Nanobody substitutions against a Coriobacteriia plasmid stabilization protein

The nanobody covers a surface of this plasmid stabilization protein where a helix, a strand and nearby loops bring hydrophobic side chains together with polar and charged ones. All structures and binding effects described here are computed, not measured.

Target sequence: MGRVMTTLKPVYRPRASYDIESVVAYIGHVLDSPNAARAWYEQMKGAVSLLCQNPDLGRPFEDDRLALKDRRSFLVGKYRLFYSYSADTLTVWRVVHTSQDMDDYALVDLVD

Starting nanobody: EVQLVESGGGLVQPGGSLRLSCAASGFTFSDFWMSWVRQAPGKGLEWVATISHDGSEKDYVDSVKGRFTISRDNAKKSLYLQMNSLRAEDTAVYYCAKELDDDTGDFHLYRGQGTLVTVSS

The two are predicted to dock like this:
Amino acid sequence: MGRVMTTLKPVYRPRASYDIESVVAYIGHVLDSPNAARAWYEQMKGAVSLLCQNPDLGRPFEDDRLALKDRRSFLVGKYRLFYSYSADTLTVWRVVHTSQDMDDYALVDLVD
Amino acid sequence: EVQLVESGGGLVQPGGSLRLSCAASGFTFSDFWMSWVRQAPGKGLEWVATISHDGSEKDYVDSVKGRFTISRDNAKKSLYLQMNSLRAEDTAVYYCAKELDDDTGDFHLYRGQGTLVTVSS
Repeated sequence: MGRVMTTLKPVYRPRASYDIESVVAYIGHVLDSPNAARAWYEQMKGAVSLLCQNPDLGRPFEDDRLALKDRRSFLVGKYRLFYSYSADTLTVWRVVHTSQDMDDYALVDLVD
Repeated sequence: EVQLVESGGGLVQPGGSLRLSCAASGFTFSDFWMSWVRQAPGKGLEWVATISHDGSEKDYVDSVKGRFTISRDNAKKSLYLQMNSLRAEDTAVYYCAKELDDDTGDFHLYRGQGTLVTVSS
């Protein structure tokens, strides 16, 4: 049986791109660690690539305040990557530090 | 060097039970969350269950809730998956996976070689 196992195409929402850029800038400039910032970025890209090949690897993200059931999260070091996927696309919604005092339902308010 | 070795798989009839084990070495096991993931024939990796570093929090994919139980023994550096009421769709290679903590710039999923579970009449 010829199975069509296609790697999904990553698409970053504007807020996810901003999240990533903010982390890179924080590590590189605030912590004065440009090599660590580069390593973190490569690790995040690698994680997205793995999810594009294995979209069910992330944990379903469920919240009683969220009507949507298709969001997933995946832990990468100290950051949590929030995504969803369709037949051909993996959408990255947010990248959030696990220890930051973040309003979790803000992720669902960015559903569009 | 992180090493994870899964065991306990085998052939079992529907409705049967198996207990999977994962022996960990090369890292401070009690510091990390651990997961079970599986790969059914011809499919990608699927998350199955996760347990916190101290065992106080556990989460499962909906299809296994009430049938599978994740547990750990930090003194023995071991992770377990008790699988009850097994179904044909649980047939897969099961891997234990370590929470990523490496910032070397290259991402990789720390997992073992896997253990095969076949549920067939």

Numbering is sequential along each chain and follows no antibody scheme. In the starting model, nanobody framework residues V37, L45, E46 and W47 meet the target loop spanning N54 to P60, while CDR3 lies against the helix and strand. Each mutant is compared with the parent sequence, the best design up to that point.

1. What happens with T50D in CDR2 and L109E in CDR3? Result: The pair is predicted to be strongly deleterious. D50 forms a salt bridge with target R59, but E109 gives up the leucine's packing against target L50, and binder F107 loses target F74. Placing a charge beside a hydrophobic patch may be costly, though this mutant cannot separate the two substitutions.

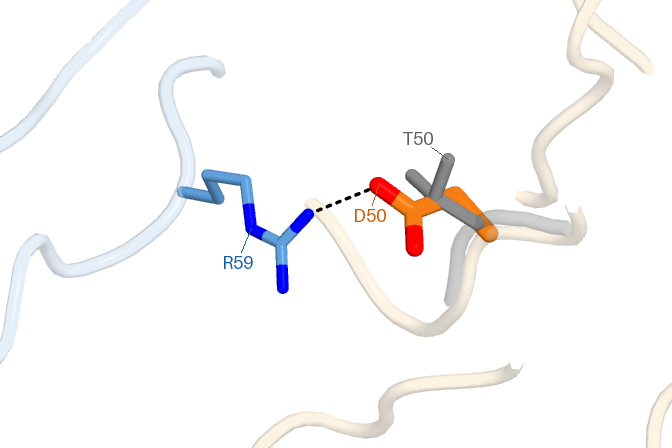
T50D beside target R59, with the old side chain gray, the new one orange and the target blue. The close-ups each come from a single predicted structure, whose polar contacts are dashed; a bond that most other predictions lack is treated as absent in the text.

2. How does G105R in CDR3 fare? Result: It is predicted to be neutral, and the parent sequence stays. Glycine grazes A39, E42 and Q43 on the target helix. Arginine rests against target A39, but that closer contact brings no evident advantage.

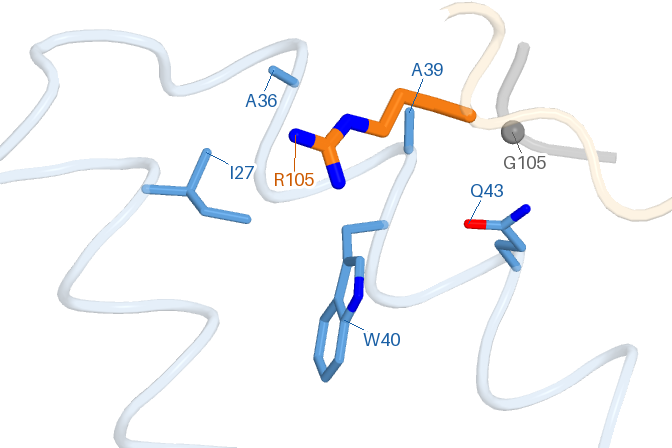
G105R with target I27, A36, A39, W40 and Q43, the old binder overlaid on the new pose.

3. What do G105P and D106E do together in CDR3? Result: No change in affinity is expected. P105 keeps only a light touch on target A39, E106 now brushes target Q43, and binder D102 gains a salt bridge with target K78. The loop seems to tolerate a rigid proline here.

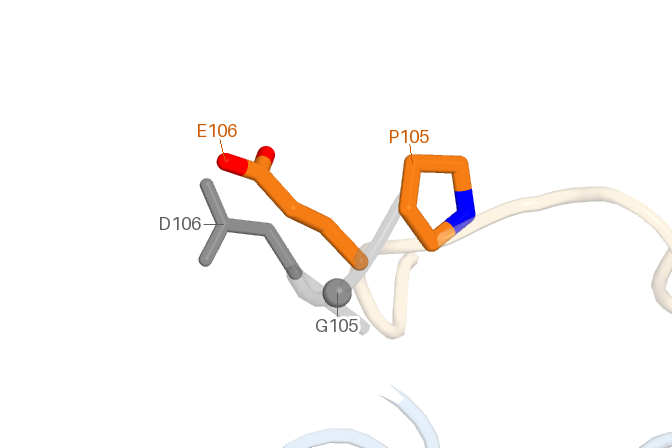
G105P and D106E, the old binder overlaid on the new pose.

4. What is the effect of G105V? Result: This mutant matches the parent sequence in silico. Like glycine, valine only skims target A39, E42 and Q43. The salt bridge between binder D102 and target K78 appears again, still without a net benefit.

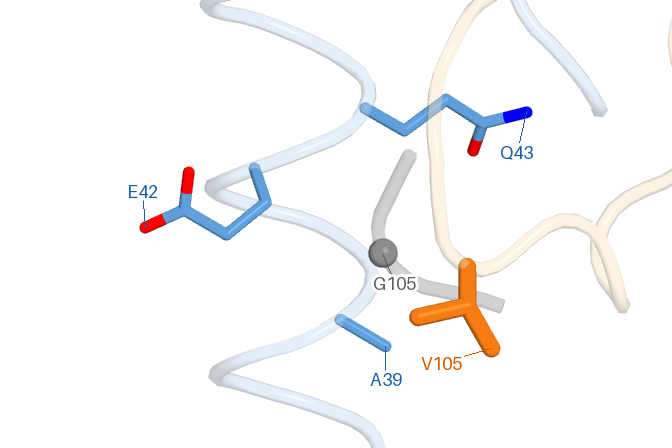
G105V with target A39, E42 and Q43.

5. What happens with G105K? Result: There is neither a predicted gain nor a loss. Lysine drops the glycine's faint helix contacts, and binder L100 comes away from target V76, suggesting that these contacts contribute little.

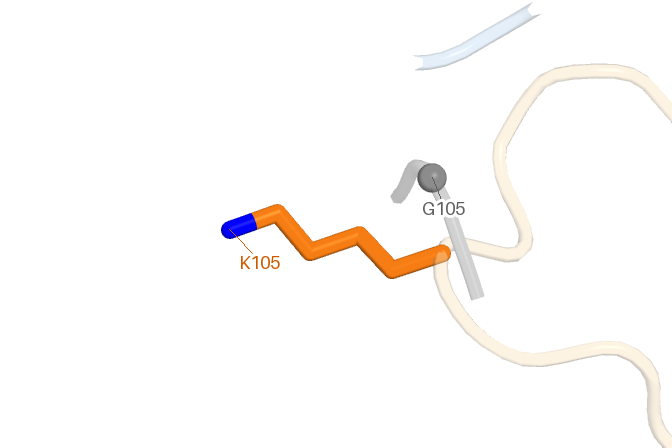
G105K, the old binder overlaid on the new pose.

6. How do G105E and F107P in CDR3 fare? Result: They are expected to reduce affinity. F107 lies across target Q43, G46, A47, L50, F74 and V76, linking helix and strand, whereas proline reaches only Q43 and G46. E105 makes no lasting contact. Losing the broad aromatic ring is the likelier cause, although both positions change at once.

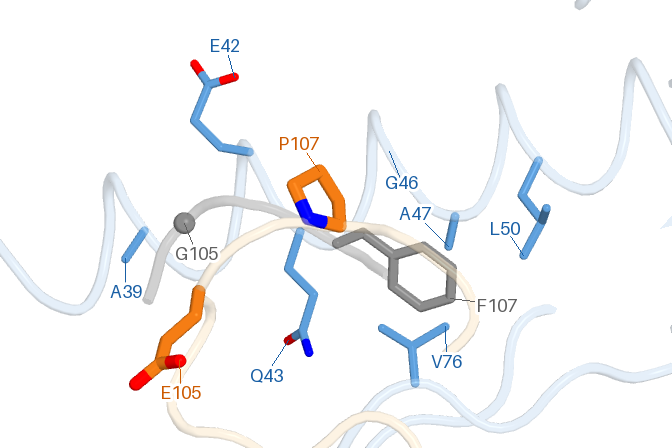
F107P and G105E with target A39, E42, Q43, G46, A47, L50 and V76.

7. What does D103T do in CDR3? Result: The substitution is predicted to be neutral. Aspartate only grazes target Q43 and threonine has no regular partner, so this charge appears dispensable.

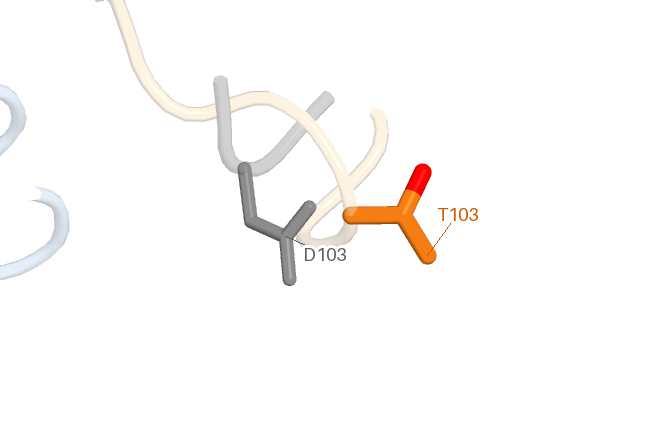
D103T, the old binder overlaid on the new pose.

8. What is the effect of L100G in CDR3? Result: The mutant outperforms the starting design in silico and becomes the parent sequence. Leucine's packing against target Q43 and V76 gives way to a light contact with target G77, and binder K43 now meets target G2. Removing the side chain may let the backbone settle more comfortably beside the strand.

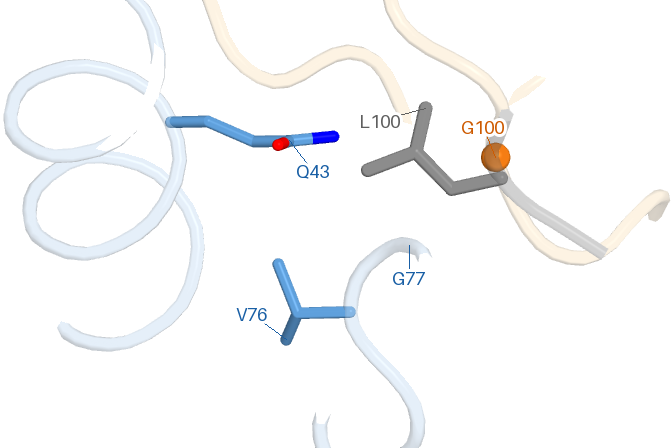
L100G with target Q43, V76 and G77.

9. What happens with T50D alone, now that L100G is carried forward? Result: A large loss is predicted. T50 sits against target R59 in this parent sequence. Aspartate turns that contact into a salt bridge, while binder K43 loses target G2. Stripping water from the carboxylate may cost more than the ion pair returns, and T50D could likewise account for much of the loss in mutant 1.

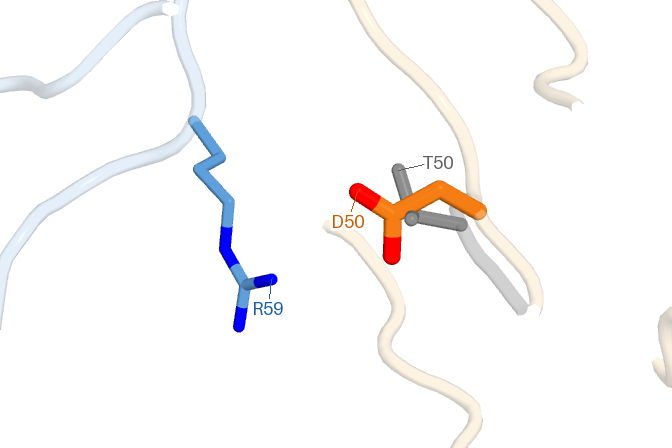
T50D with target R59.

10. How does T50Y fare? Result: It is predicted to destabilize the complex greatly. Tyrosine still lies against target R59, but the salt bridge from binder D59 to that arginine disappears, as does the contact of binder K43 with target G2. With aspartate also disfavored, position 50 appears to suit a small, uncharged residue.

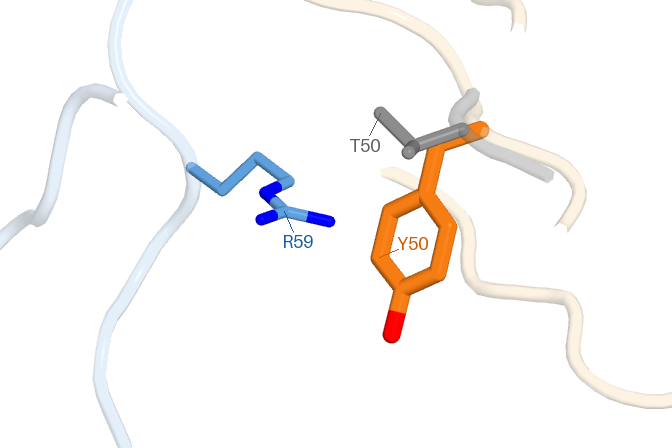
T50Y with target R59.

11. What does F107H do? Result: Predicted binding is about the same, and F107 is retained. Histidine holds none of the phenylalanine's contacts, but neighboring binder H108 now lies against target Q43 and G46 and hydrogen-bonds to the Q43 backbone. This rearrangement may make up for the lost packing.

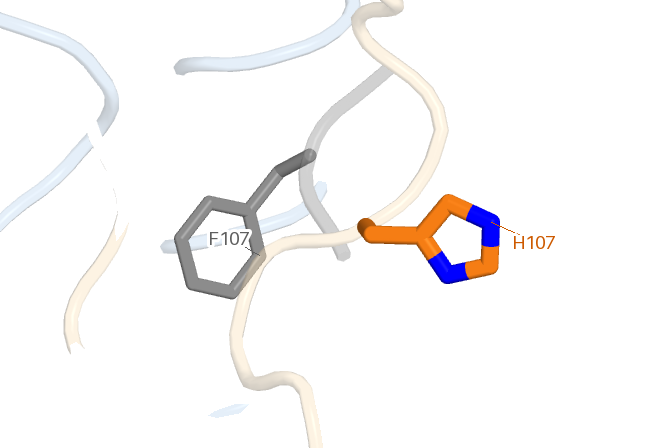
F107H, the old binder overlaid on the new pose.

12. What is the effect of D59R in CDR2 with L109I in CDR3? Result: This mutant underperforms in silico. At binder position 59, a salt bridge with target R59 becomes a close approach of two positive charges. I109 keeps target L57 and trades target L50 for F74, while binder T50 loses target R59 and binder F107 loses target F74. Repulsion is a plausible cause, but the altered packing could also contribute.

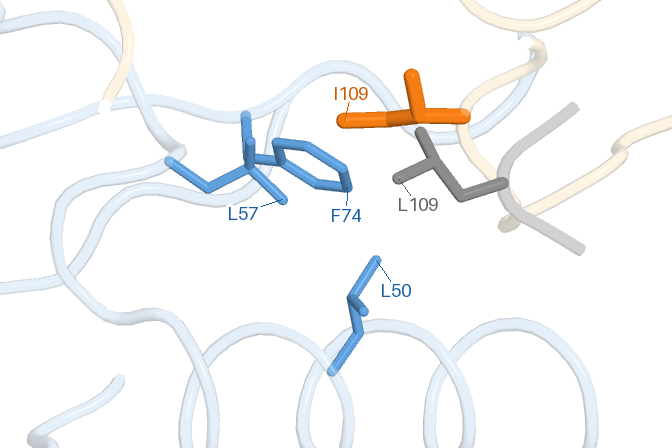
L109I with target L50, L57 and F74.

13. What happens with E99H and G105M in CDR3? Result: The pair is expected to reduce affinity sharply. In the parent sequence, E99 brushes target L75 and G105 shares a backbone hydrogen bond with target Q43. The mutant cannot be placed reliably on the target, so its contacts are unknown. The earlier tolerance at position 105 points toward E99H, without isolating it.

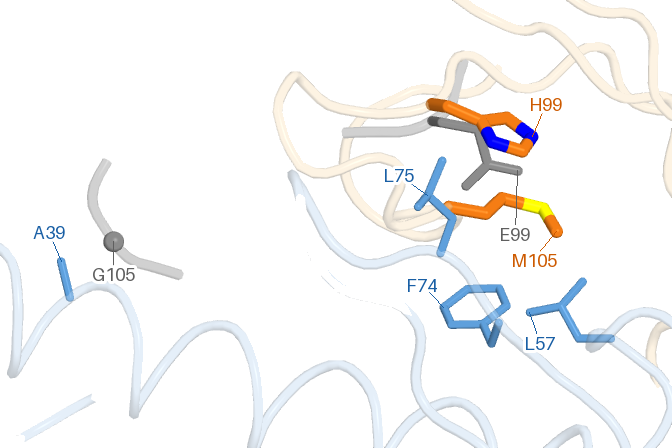
G105M and E99H with target A39, L57, F74 and L75, the mutant overlaid on the earlier pose.

14. How does W33D in CDR1 fare? Result: It performs like the parent sequence in silico and is not kept. Tryptophan only skims target R59, and aspartate forms no persistent contact despite its complementary charge. Binder K43 also loses target G2, so that loss alone is unlikely to explain mutants 9 and 10.

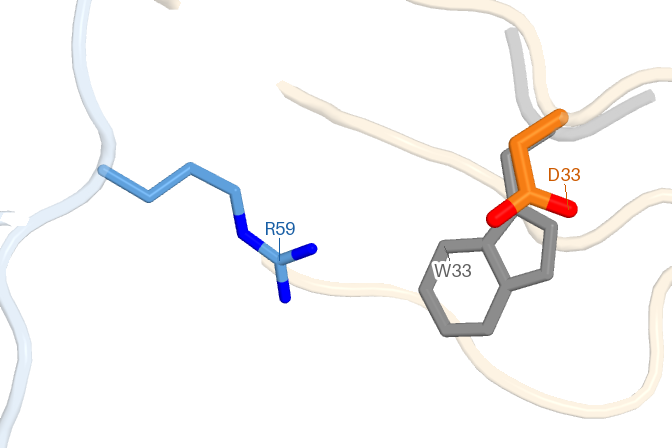
W33D with target R59.

15. What do D101G and T104G do together in CDR3? Result: They are expected to enhance affinity, and both join L100G in the parent sequence. Position 101 grazes target Q43 before and after, position 104 has no regular partner either way, and binder D59 loses its salt bridge with target R59. The contacts do not explain the gain. Added backbone freedom might help the loop fit, but neither glycine can be credited alone.

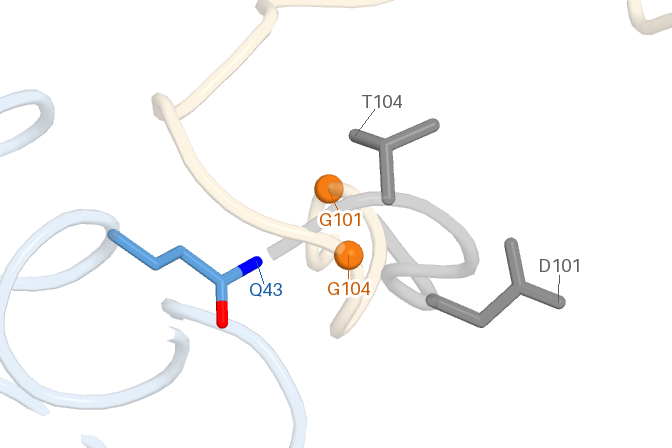
D101G and T104G with target Q43, the old binder overlaid on the new pose.

16. What is the effect of E99F? Result: It is predicted to be strongly deleterious. E99 touches target R59 and L75 only lightly, yet phenylalanine leaves the model with no dependable binding arrangement. Glutamate may support the shape of CDR3 or complement the nearby arginine's charge.

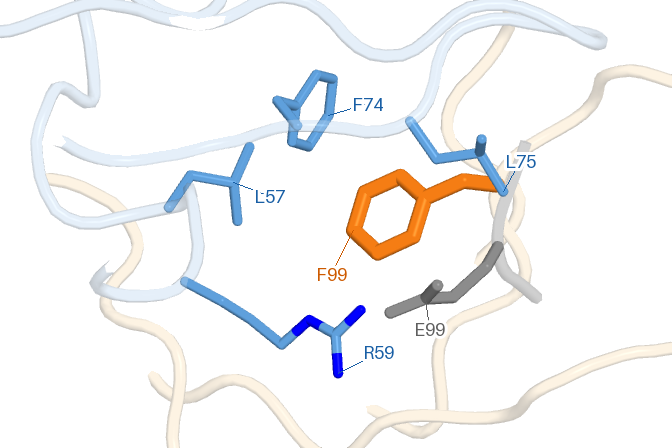
E99F with target L57, R59, F74 and L75, the mutant overlaid on the earlier pose.

17. What happens with T50I and E99R? Result: The predicted loss is large. T50 and E99 both lie near target R59 in the parent sequence, and the mutant has no trustworthy placement to compare. A positive charge near that arginine may be unfavorable, in keeping with the other replacements of E99. The share due to T50I is unknown.

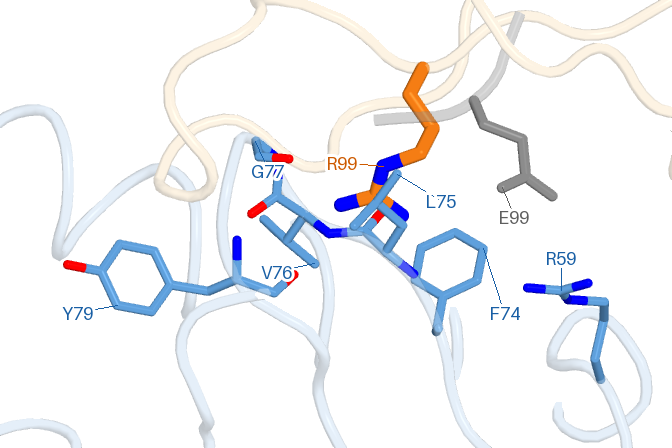
E99R with target R59, F74, L75, V76, G77 and Y79, the mutant overlaid on the earlier pose.

18. How do D31S in CDR1 and G105E in CDR3 fare? Result: Together they are predicted to be neutral, and neither is kept. Position 31 has no lasting target contact with either residue. E105 preserves the backbone hydrogen bond with target Q43 and adds packing against target A39, while binder D106 no longer sits near the like-charged target E42. These apparent improvements yield no net advantage.

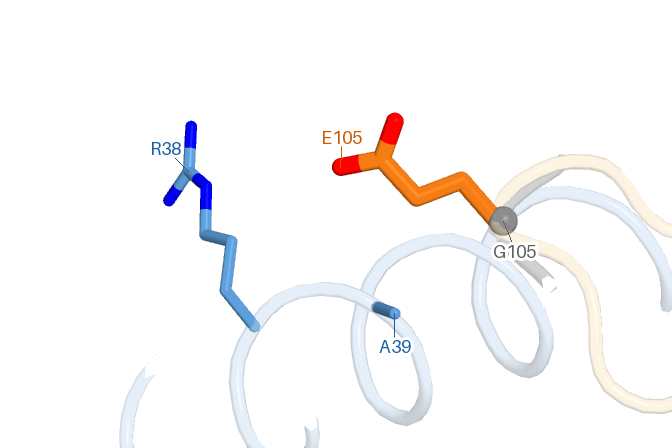
G105E with target R38 and A39.

19. What does F107P do alone? Result: It is predicted to destabilize the complex. The ring's broad contact with helix and strand shrinks to target Q43, and binder G105 loses its backbone hydrogen bond to that residue. Separating binder D106 from target E42 does not compensate. Unlike histidine, proline may both remove packing and keep the loop from finding a substitute.

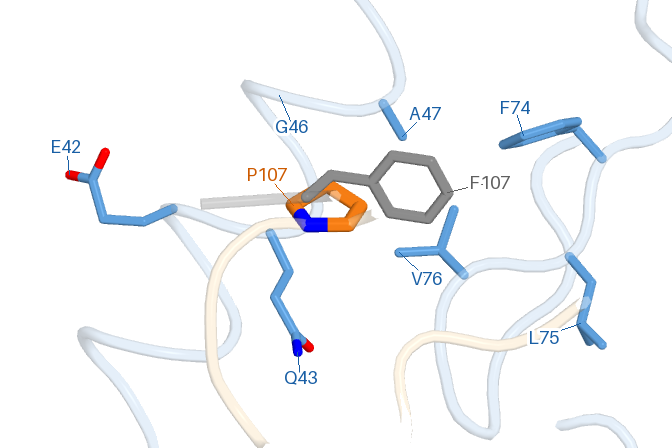
F107P with target E42, Q43, G46, A47, F74, L75 and V76.

The best design overall is mutant 15, which carries L100G, D101G and T104G. It outperforms the starting nanobody in silico, and its interface is predicted with moderate confidence.

Final nanobody: EVQLVESGGGLVQPGGSLRLSCAASGFTFSDFWMSWVRQAPGKGLEWVATISHDGSEKDYVDSVKGRFTISRDNAKKSLYLQMNSLRAEDTAVYYCAKEGGDDGGDFHLYRGQGTLVTVSS

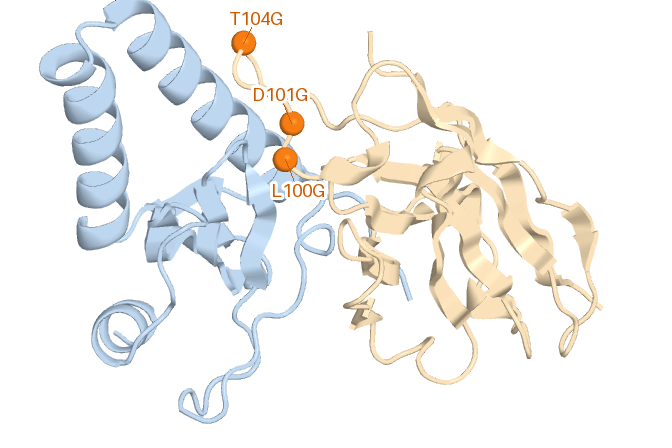
The final complex, with the target pale blue, the binder pale orange and the substituted positions shown as orange spheres.

The predictions favor a binder that covers the target loop with its framework. Binder V37, L45 and W47 gather hydrophobic side chains around target L57, while the backbones of L45 and W47 hydrogen-bond to target N54 and D56, respectively. Binder K43 and G44 meet the target's N-terminus. No mutant alters these positions, so their importance is inferred from the model alone.

In CDR3, the predictions favor glycine at 100 and the glycine pair at 101 and 104. The resulting loop uses its backbone for hydrogen bonds, from G100 to target G77 and from D102 and G105 to target Q43. Phenylalanine at 107 spans helix and strand, with histidine tolerated. Leucine at 109 suits target L50 and L57, though its replacements are tested only in pairs. Binder positions 31, 33, 103, 105 and 106 accept changes without a predicted gain.

Near target R59, the predictions favor keeping the binder's small, uncharged T50 and acidic E99. They argue against aspartate or tyrosine at 50, replacement of E99, proline at 107, and D59R combined with L109I. An added salt bridge is not enough to improve predicted binding on this surface, and a residue with only faint contacts can still be hard to replace.